# Reading a minibinder interface, mutation by mutation

A phenylalanine on a loop, just past a β-strand, was the landmark of this site. It belonged to our target, an archaeal 6-pyruvoyl tetrahydropterin synthase.

The target sequence: MRICVGVENLDFDAAHYTKGISDKCMNIHGHTFKVSVEVCGDIHQDTGMVIDFGILKNVLKKIINEYDHTIIVPKKDMDKIIIKGPFKSKIKVIDYPEATTEYIALDIAKRVKEELGLYVKVKLYEGSRNYVVVELD

The starting minibinder, 91 residues long: RRRVRRRRADRDAAAFELGGVMIVIKFRNARSERFLRAIERLFLAIIDEDDLRELMRENPASDEVIVDFEIDEDGRMVIDIRPAPRDRRRR

In silico complex, binder last:
């Protein structure tokens, strides 16, 4: 039997882009991203829970805090965007081919999976209308 | 989230309110309206009220923030953010 527990609607603000950083092809998008996570497993006899909601929420918060207030950059482009001034920690590099919503959602899902070892479903909104769902069993 | 309060939108500026004081963010070197809006959205996504408050606390003579962007000779996107005193000639 698989029982699922979830946390919904945690937000982070970030920018990303879908093409290279050439003059003619740059498509930078800044959004409020909204993320929900669901994990599934057996009820532990000790607690009567799959996992504590607070623990699940804190795992998600830790991950999205790394994204919050950043420009999300794929590893291939890590040396192609330079931010000068007082905001040194505003670039988040991800080890994926592109910083698309699909790869951002996949990174979040894999990191939750690594932390908890449970079936994971992540839903990631880019703005109010568009979303990606990632499931890892 | 109430991270940014836009009081006024025009082609090359946005405004933040901090403790009853209006801080104007000026975006420069846009190649096009579309590019200007993209950089504006990028900046507003990566800075919050706490970051802006800290910046202005460390630069008490300033009441504006300048955001310059360019593509350098190696094709890199350079975004330069700096506090500035207000230019009183036309502001």
């Amino acid at each position: 039997m698989r029982i699922c527990v979830g946390v919904e609607n945690l937000d982070f603000d970030a920018a990303h882009y879908t093409k290279g950083i050439s003059d003619k092809c740059m498509n930078i998008h800044g959004h409020t991203f909204k993320v929900s996570v669901e994990v599934c497993g057996d009820i532990h006899q000790d607690t009567g829970m799959v996992i504590d909601f607070g623990i699940l929420k804190n795992v998600l918060k830790k991950i999205i805090n790394e994204y919050d207030h950043t420009i999300i950059v794929p590893k291939k482009d890590m040396d192609k965007i330079i931010i000068k001034g007082p905001f040194k920690s505003k670039i988040k590099v991800i080890d994926y081919p592109e910083a698309t919503t699909e790869y951002i959602a996949l990174d979040i899902a894999k990191r939750v999976k690594e932390e908890l070892g449970l079936y994971v479903k992540v839903k990631l909104y880019e703005g109010s209308r568009n979303y990606v769902v990632v499931e890892l069993d | 989230r109430r991270r940014v309060r836009r009081r006024r939108a025009d082609r090359d500026a946005a405004a933040f309110e901090l403790g009853g004081v209006m801080i104007v963010i000026k975006f420069r070197n846009a190649r096009s309206e579309r590019f200007l809006r993209a950089i504006e959205r990028l900046f507003l996504a990566i800075i919050d009220e706490d970051d802006l408050r800290e910046l202005m606390r460390e630069n008490p003579a300033s009441d504006e923030v300048i955001v310059d962007f360019e593509i350098d000779e190696d094709g890199r996107m350079v975004i330069d953010i700096r506090p500035a005193p207000r230019d009183r000639r036309r502001r």

Every structure and binding effect here was predicted by computation, not measured in an experiment.

At the start, the binder's strand 4 formed backbone hydrogen bonds with target K80, I82 and K84. Helix 1 lay across the target's A14, A15, M26, I28 and H69 through I71, while helix 2 met its P86, K90 and that phenylalanine, F87. Each variant was built on the best design so far, the baseline, and compared with it. All mutations were in the binder.

## D51E

Predicted affinity held steady with D51E. The longer acid in helix 2 kept the salt bridge to target K90 but lost contact with target F87, and the mutation was set aside.

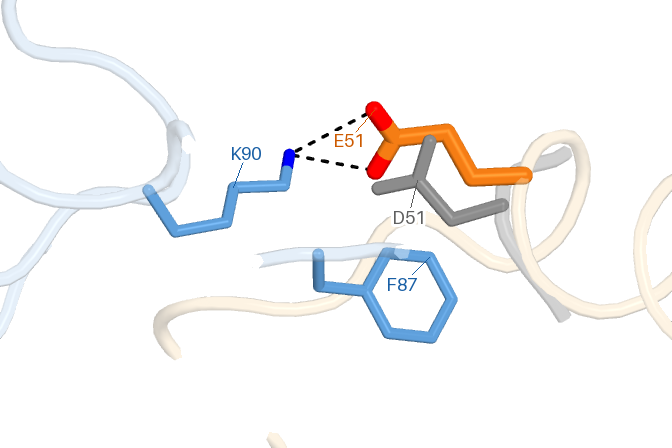
D51E beside target F87 and K90, with the old side chain gray, the new one orange and target residues blue. These views use one predicted model apiece and draw its polar contacts as dashes; a bond that most other predictions lack is treated as absent in the text.

## D48E

D48E left predicted affinity about the same. This loop residue still touched target H69 and added a salt bridge to target K90, while binder I46 lost its packing against that lysine. Perhaps the effects cancelled; the baseline stood.

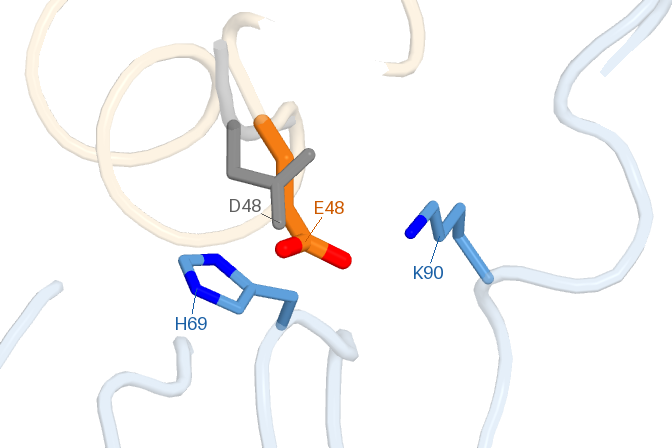
D48E with target H69 and K90.

## L42M, D51E and V78E

Together, L42M, D51E and V78E increased predicted affinity. In helix 1, methionine met target A15, I28 and I71, as leucine had, and E51 kept the aspartate's partners. On strand 4, E78 traded valine's packing against target I82 and K84 for a salt bridge to K84. That charge pair plausibly helped, though it was never tested alone. All three mutations entered the baseline.

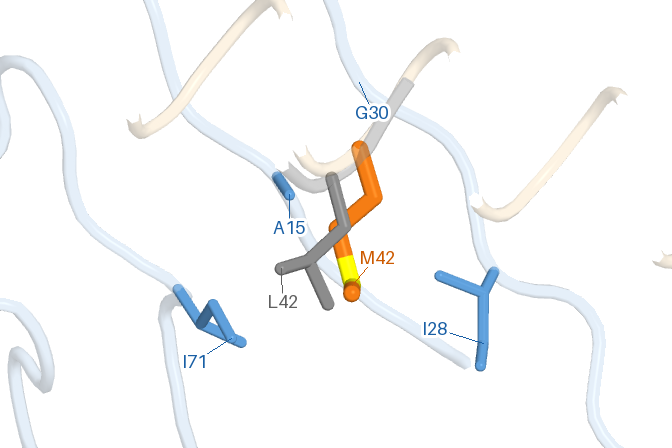
L42M among target A15, I28, G30 and I71.

## R6Y, A38S and E49P

With R6Y, A38S and E49P, predicted affinity hardly moved. Loop position 6 had no lasting target contact, position 38 in helix 1 still grazed target I28, and P49 in helix 2 only brushed target H69. None was kept.

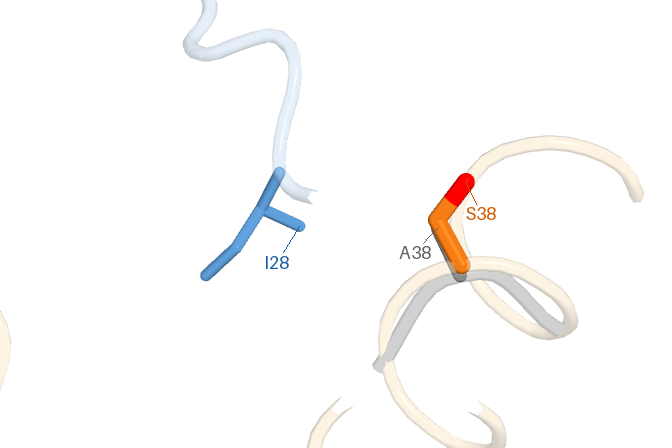
A38S next to target I28.

## I79L

Predicted affinity decreased with I79L, so the baseline stayed. Leucine preserved the strand's hydrogen bonds to target I82 and K84 and its contact with I83. Among shifts elsewhere, binder I39 lost target I28 and binder A45 lost target D13. Moving the side chain's branch may have altered how helix 1 sat in this background.

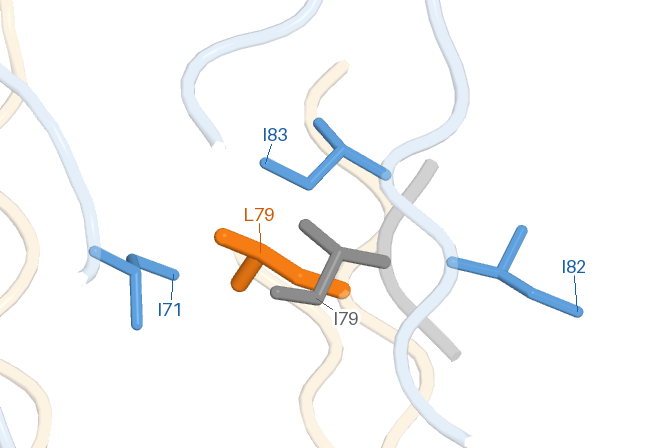
I79L with target I71, I82 and I83.

## R1H, I39F and D48Q

Combining R1H, I39F and D48Q made no clear difference to predicted affinity. Position 1 remained without a stable partner, the larger F39 still met target I28, and neutral Q48 still met target H69. The baseline was retained.

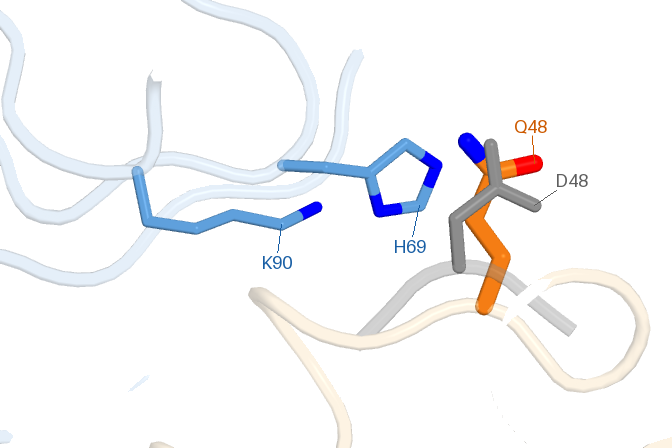
D48Q near target H69 and K90.

## I46L, D48N and L55F

The variant carrying I46L, D48N and L55F showed decreased predicted affinity and was dropped. In helix 1, L46 lost isoleucine's contact with target H69 and its backbone hydrogen bond to target K90. In helix 2, F55 kept target P86 but lost F87, while N48 stayed against target H69. Either helix could have accounted for the decrease.

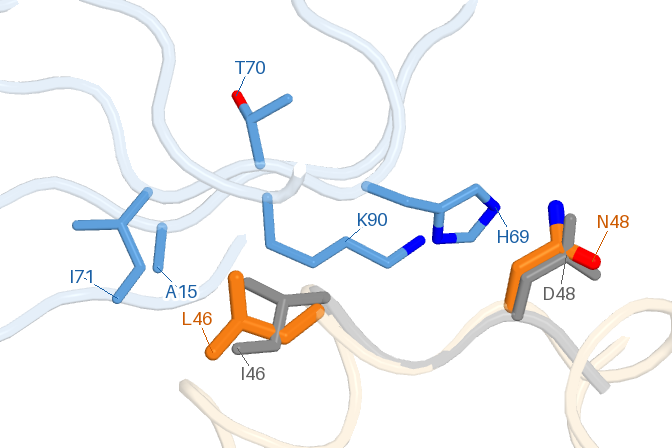
I46L and D48N with target A15, H69, T70, I71 and K90.

## R41Q, D48S and I79L

Predicted affinity increased with R41Q, D48S and I79L, and all three were carried forward. Their own contacts explained little: Q41 in helix 1 still skimmed target G30, S48 still met target H69, and L79 kept the strand pairing while losing target I83.

Elsewhere, binder A45, I47 and E78 gained packing against target A15, K90 and I82, respectively. Since I79L alone had been unfavorable, its companions probably outweighed or altered its effect.

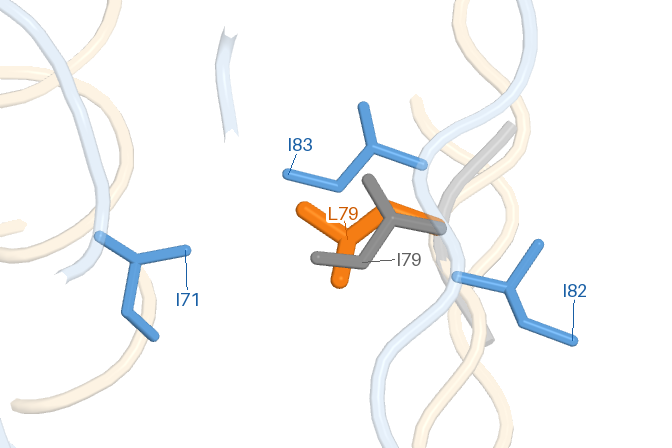
I79L beside target I71, I82 and I83.

## L55I

On its own, L55I increased predicted affinity and joined the baseline. Isoleucine touched target P86 and F87, just as leucine had, but binder I46 gained contacts with target H69, I83 and K90. Although some other contacts were lost, the β-branched side chain may have seated the helices more snugly.

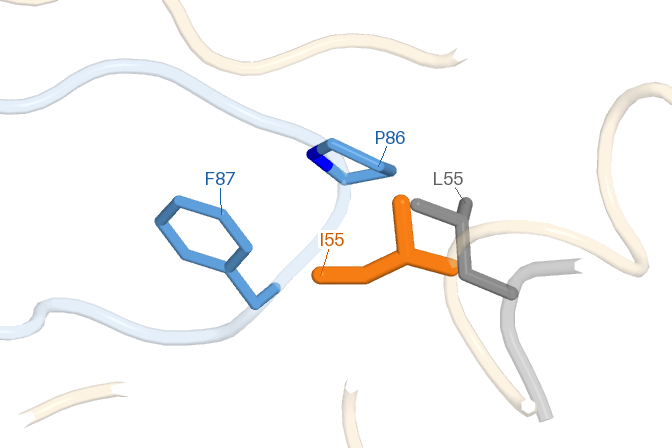
L55I against target P86 and F87.

## A38S

A38S alone decreased predicted affinity and was discarded. Alanine had rested against target M26 and I28; serine lost M26 while hydrogen bonding to target N27 and the I28 backbone. Those bonds may not have repaid the cost of stripping water from a hydroxyl. Serine had seemed harmless in the earlier combination, when this position scarcely reached the target.

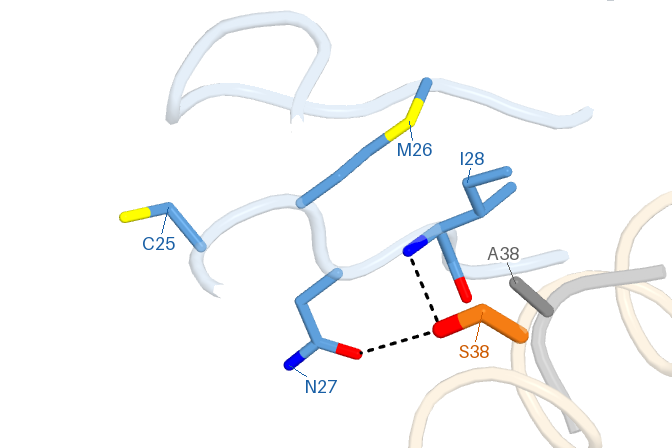
A38S with target C25, M26, N27 and I28.

## A9L, R28H and I47L

A large decrease in predicted affinity followed the loop mutations A9L, R28H and I47L. Positions 9 and 28 had no persistent target contact before or after. Position 47 loosened its hold on target F87, and neighboring I46 lost packing against target I83 and K90. That made I47L the likeliest contributor, and the baseline stood.

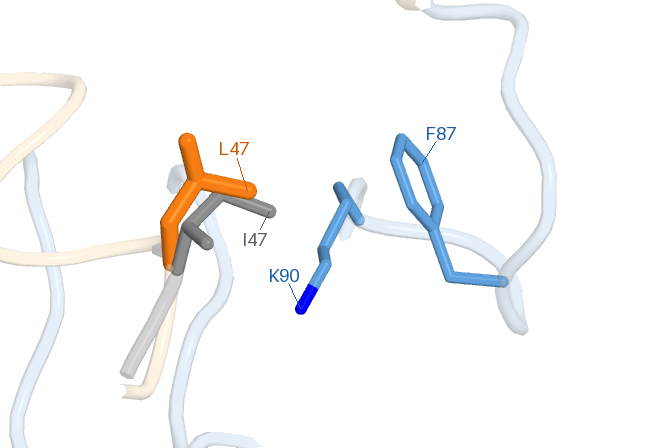
I47L near target F87 and K90.

## R34K, A45L and L79Y

R34K, A45L and L79Y sharply decreased predicted affinity and were not kept. The variant could not be placed reliably, so its contacts were unknown. Previously, R34 had grazed target M26, A45 had nestled against target A14 and A15, and L79 had paired with the target strand. Crowding at 45 or 79 was one possible explanation.

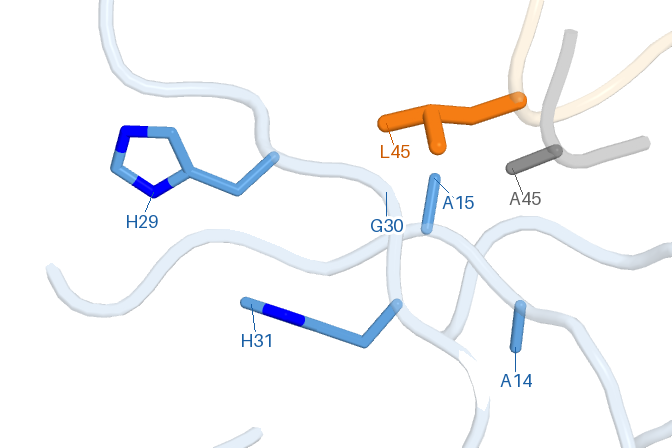
A45L, with the variant laid onto the baseline's pose, beside target A14, A15, H29, G30 and H31.

## I46M, E51Y and I81T

Predicted affinity decreased steeply with I46M, E51Y and I81T. M46 lost target H69, I83 and the backbone bond to K90. Y51 touched target F87 and K90 but could form no salt bridge. On strand 4, T81 kept target F87 but lost backbone pairing with K84. No single loss could be blamed, and all three mutations were dropped.

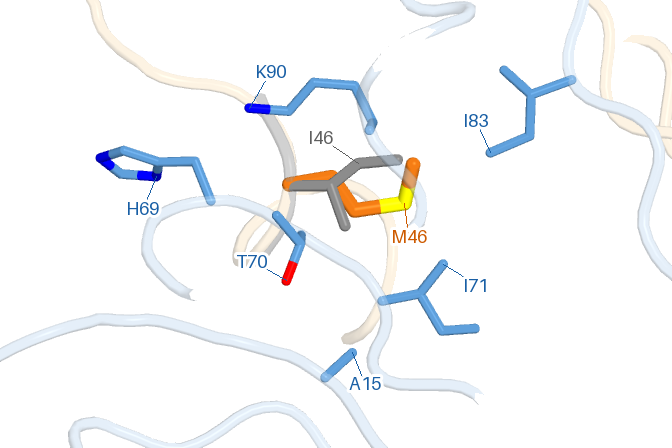
I46M among target A15, H69, T70, I71, I83 and K90.

## D63A

D63A brought a decrease in predicted affinity and was left behind. Neither residue at this loop position engaged the target steadily, yet binder I55 lost target F87 and binder E58 lost target P86. The effect was presumably indirect, perhaps through the placement of helix 2.

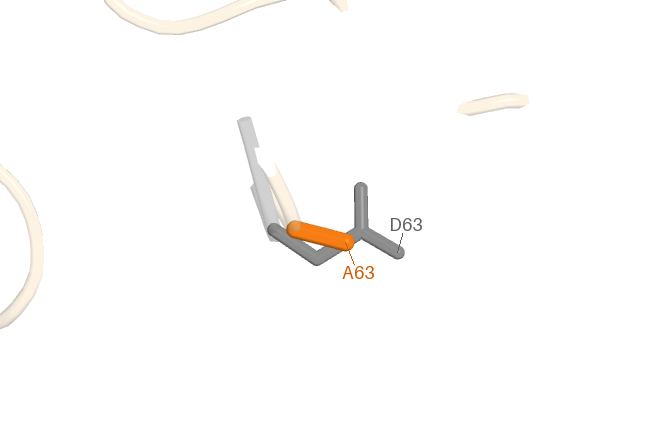
D63A, with no target residue close enough to draw.

## I47L

By itself, I47L decreased predicted affinity, so isoleucine stayed. Leucine still reached target F87, but binder I46 lost target I83 and binder M77 lost target I28. The shape of residue 47 appeared to help position other interface residues.

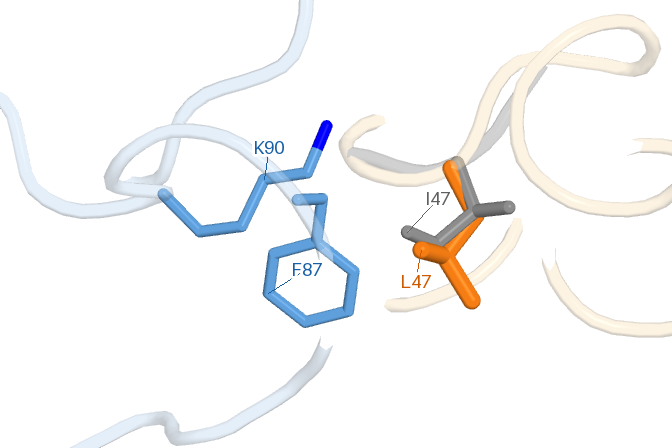
I47L with target F87 and K90.

## R34A, Q41E and E58R

Predicted affinity was essentially unchanged by R34A, Q41E and E58R. Position 34 still only skimmed target M26, and E41 kept the hydrogen bond that Q41 by now made to the target's G30 backbone. In helix 2, R58 replaced packing against target P86 with a bond to its backbone. The baseline remained.

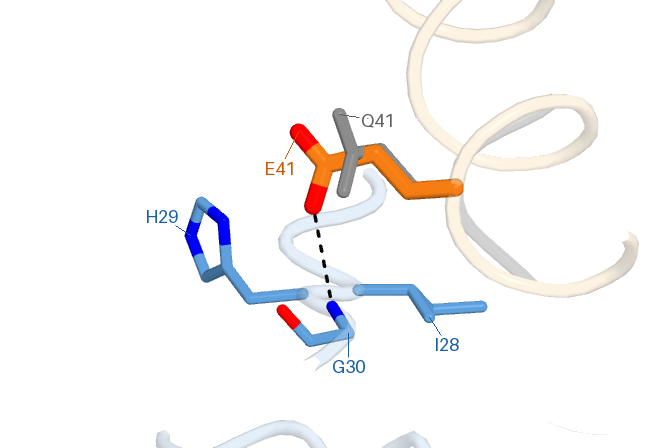
Q41E beside target I28, H29 and G30.

## I47L, E64A and D80V

With I47L, E64A and D80V, predicted affinity decreased greatly. L47 kept target F87, position 64 on strand 3 still lacked a steady partner, and V80 on strand 4 drew closer to target K84. However, binder I46, I55 and E58 lost target I83, F87 and P86, respectively. The decrease exceeded that of I47L alone, suggesting its companions added to it. None was retained.

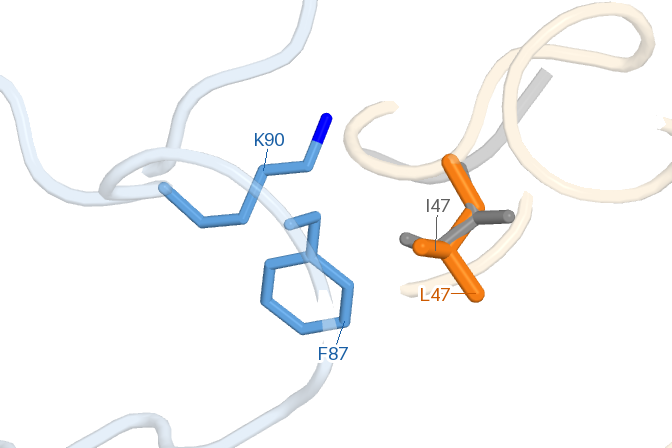
I47L alongside target F87 and K90.

## D74E

D74E had no evident effect on predicted affinity. Neither acid made lasting target contact from this loop, and the baseline stood.

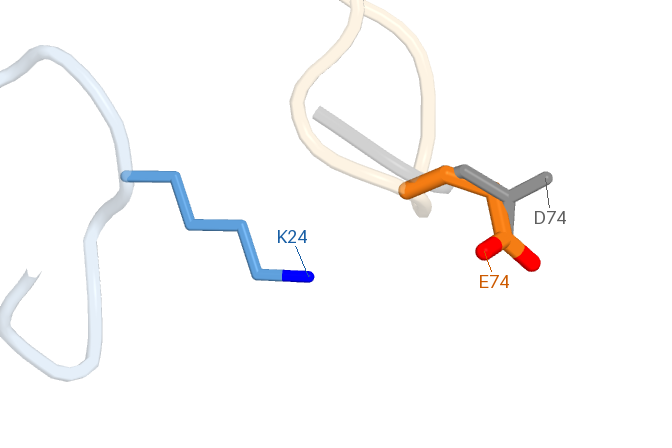
D74E near target K24.

## R41Q, L42M, D48S, D51E, L55I, V78E and I79L together

The best design was the baseline established by L55I. With these seven mutations, its predicted affinity had increased greatly over the start, and its interface was modelled with confidence.

Its sequence: RRRVRRRRADRDAAAFELGGVMIVIKFRNARSERFLRAIEQMFLAIISEDELREIMRENPASDEVIVDFEIDEDGRMELDIRPAPRDRRRR

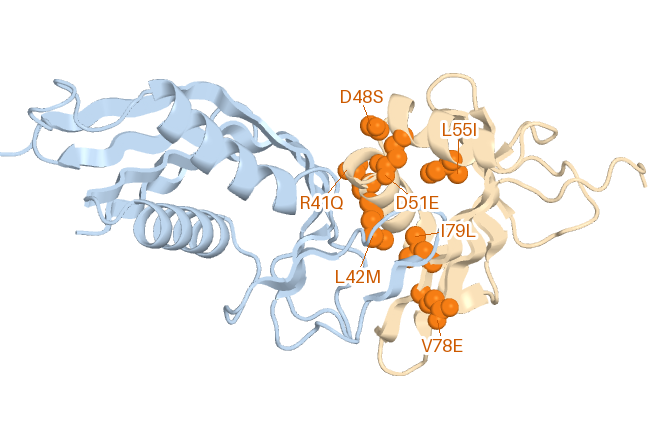
The whole final complex, with the target pale blue, the binder pale orange and side chains that differ from the start as orange spheres.

## What this target wanted

The predictions favored a strand pairing flanked by closely fitted nonpolar side chains. Binder M77, L79 and I81 supplied backbone bonds to target K80, I82 and K84. Helix 1 offered small alanines at 38 and 45, F35 against target C25 and M26, and M42 against target I28 and I71. Isoleucine was preferred at 47 and 55, beside target F87, and probably at 46, which spanned target H69 through I71, I83 and K90.

Around that core, the favored design placed acids at 51 and 78 opposite target K90 and K84, and a polar residue at 41 by the target's G30 backbone. Position 48 accepted several polar side chains.

The predictions argued against serine at a closely packed position 38, leucine at 47 and alanine at 63 and, less certainly, against extra bulk at 45, 55 or 79. Above all, they did not treat leucine and isoleucine as interchangeable: this target called for the shape of a nonpolar side chain to suit its position.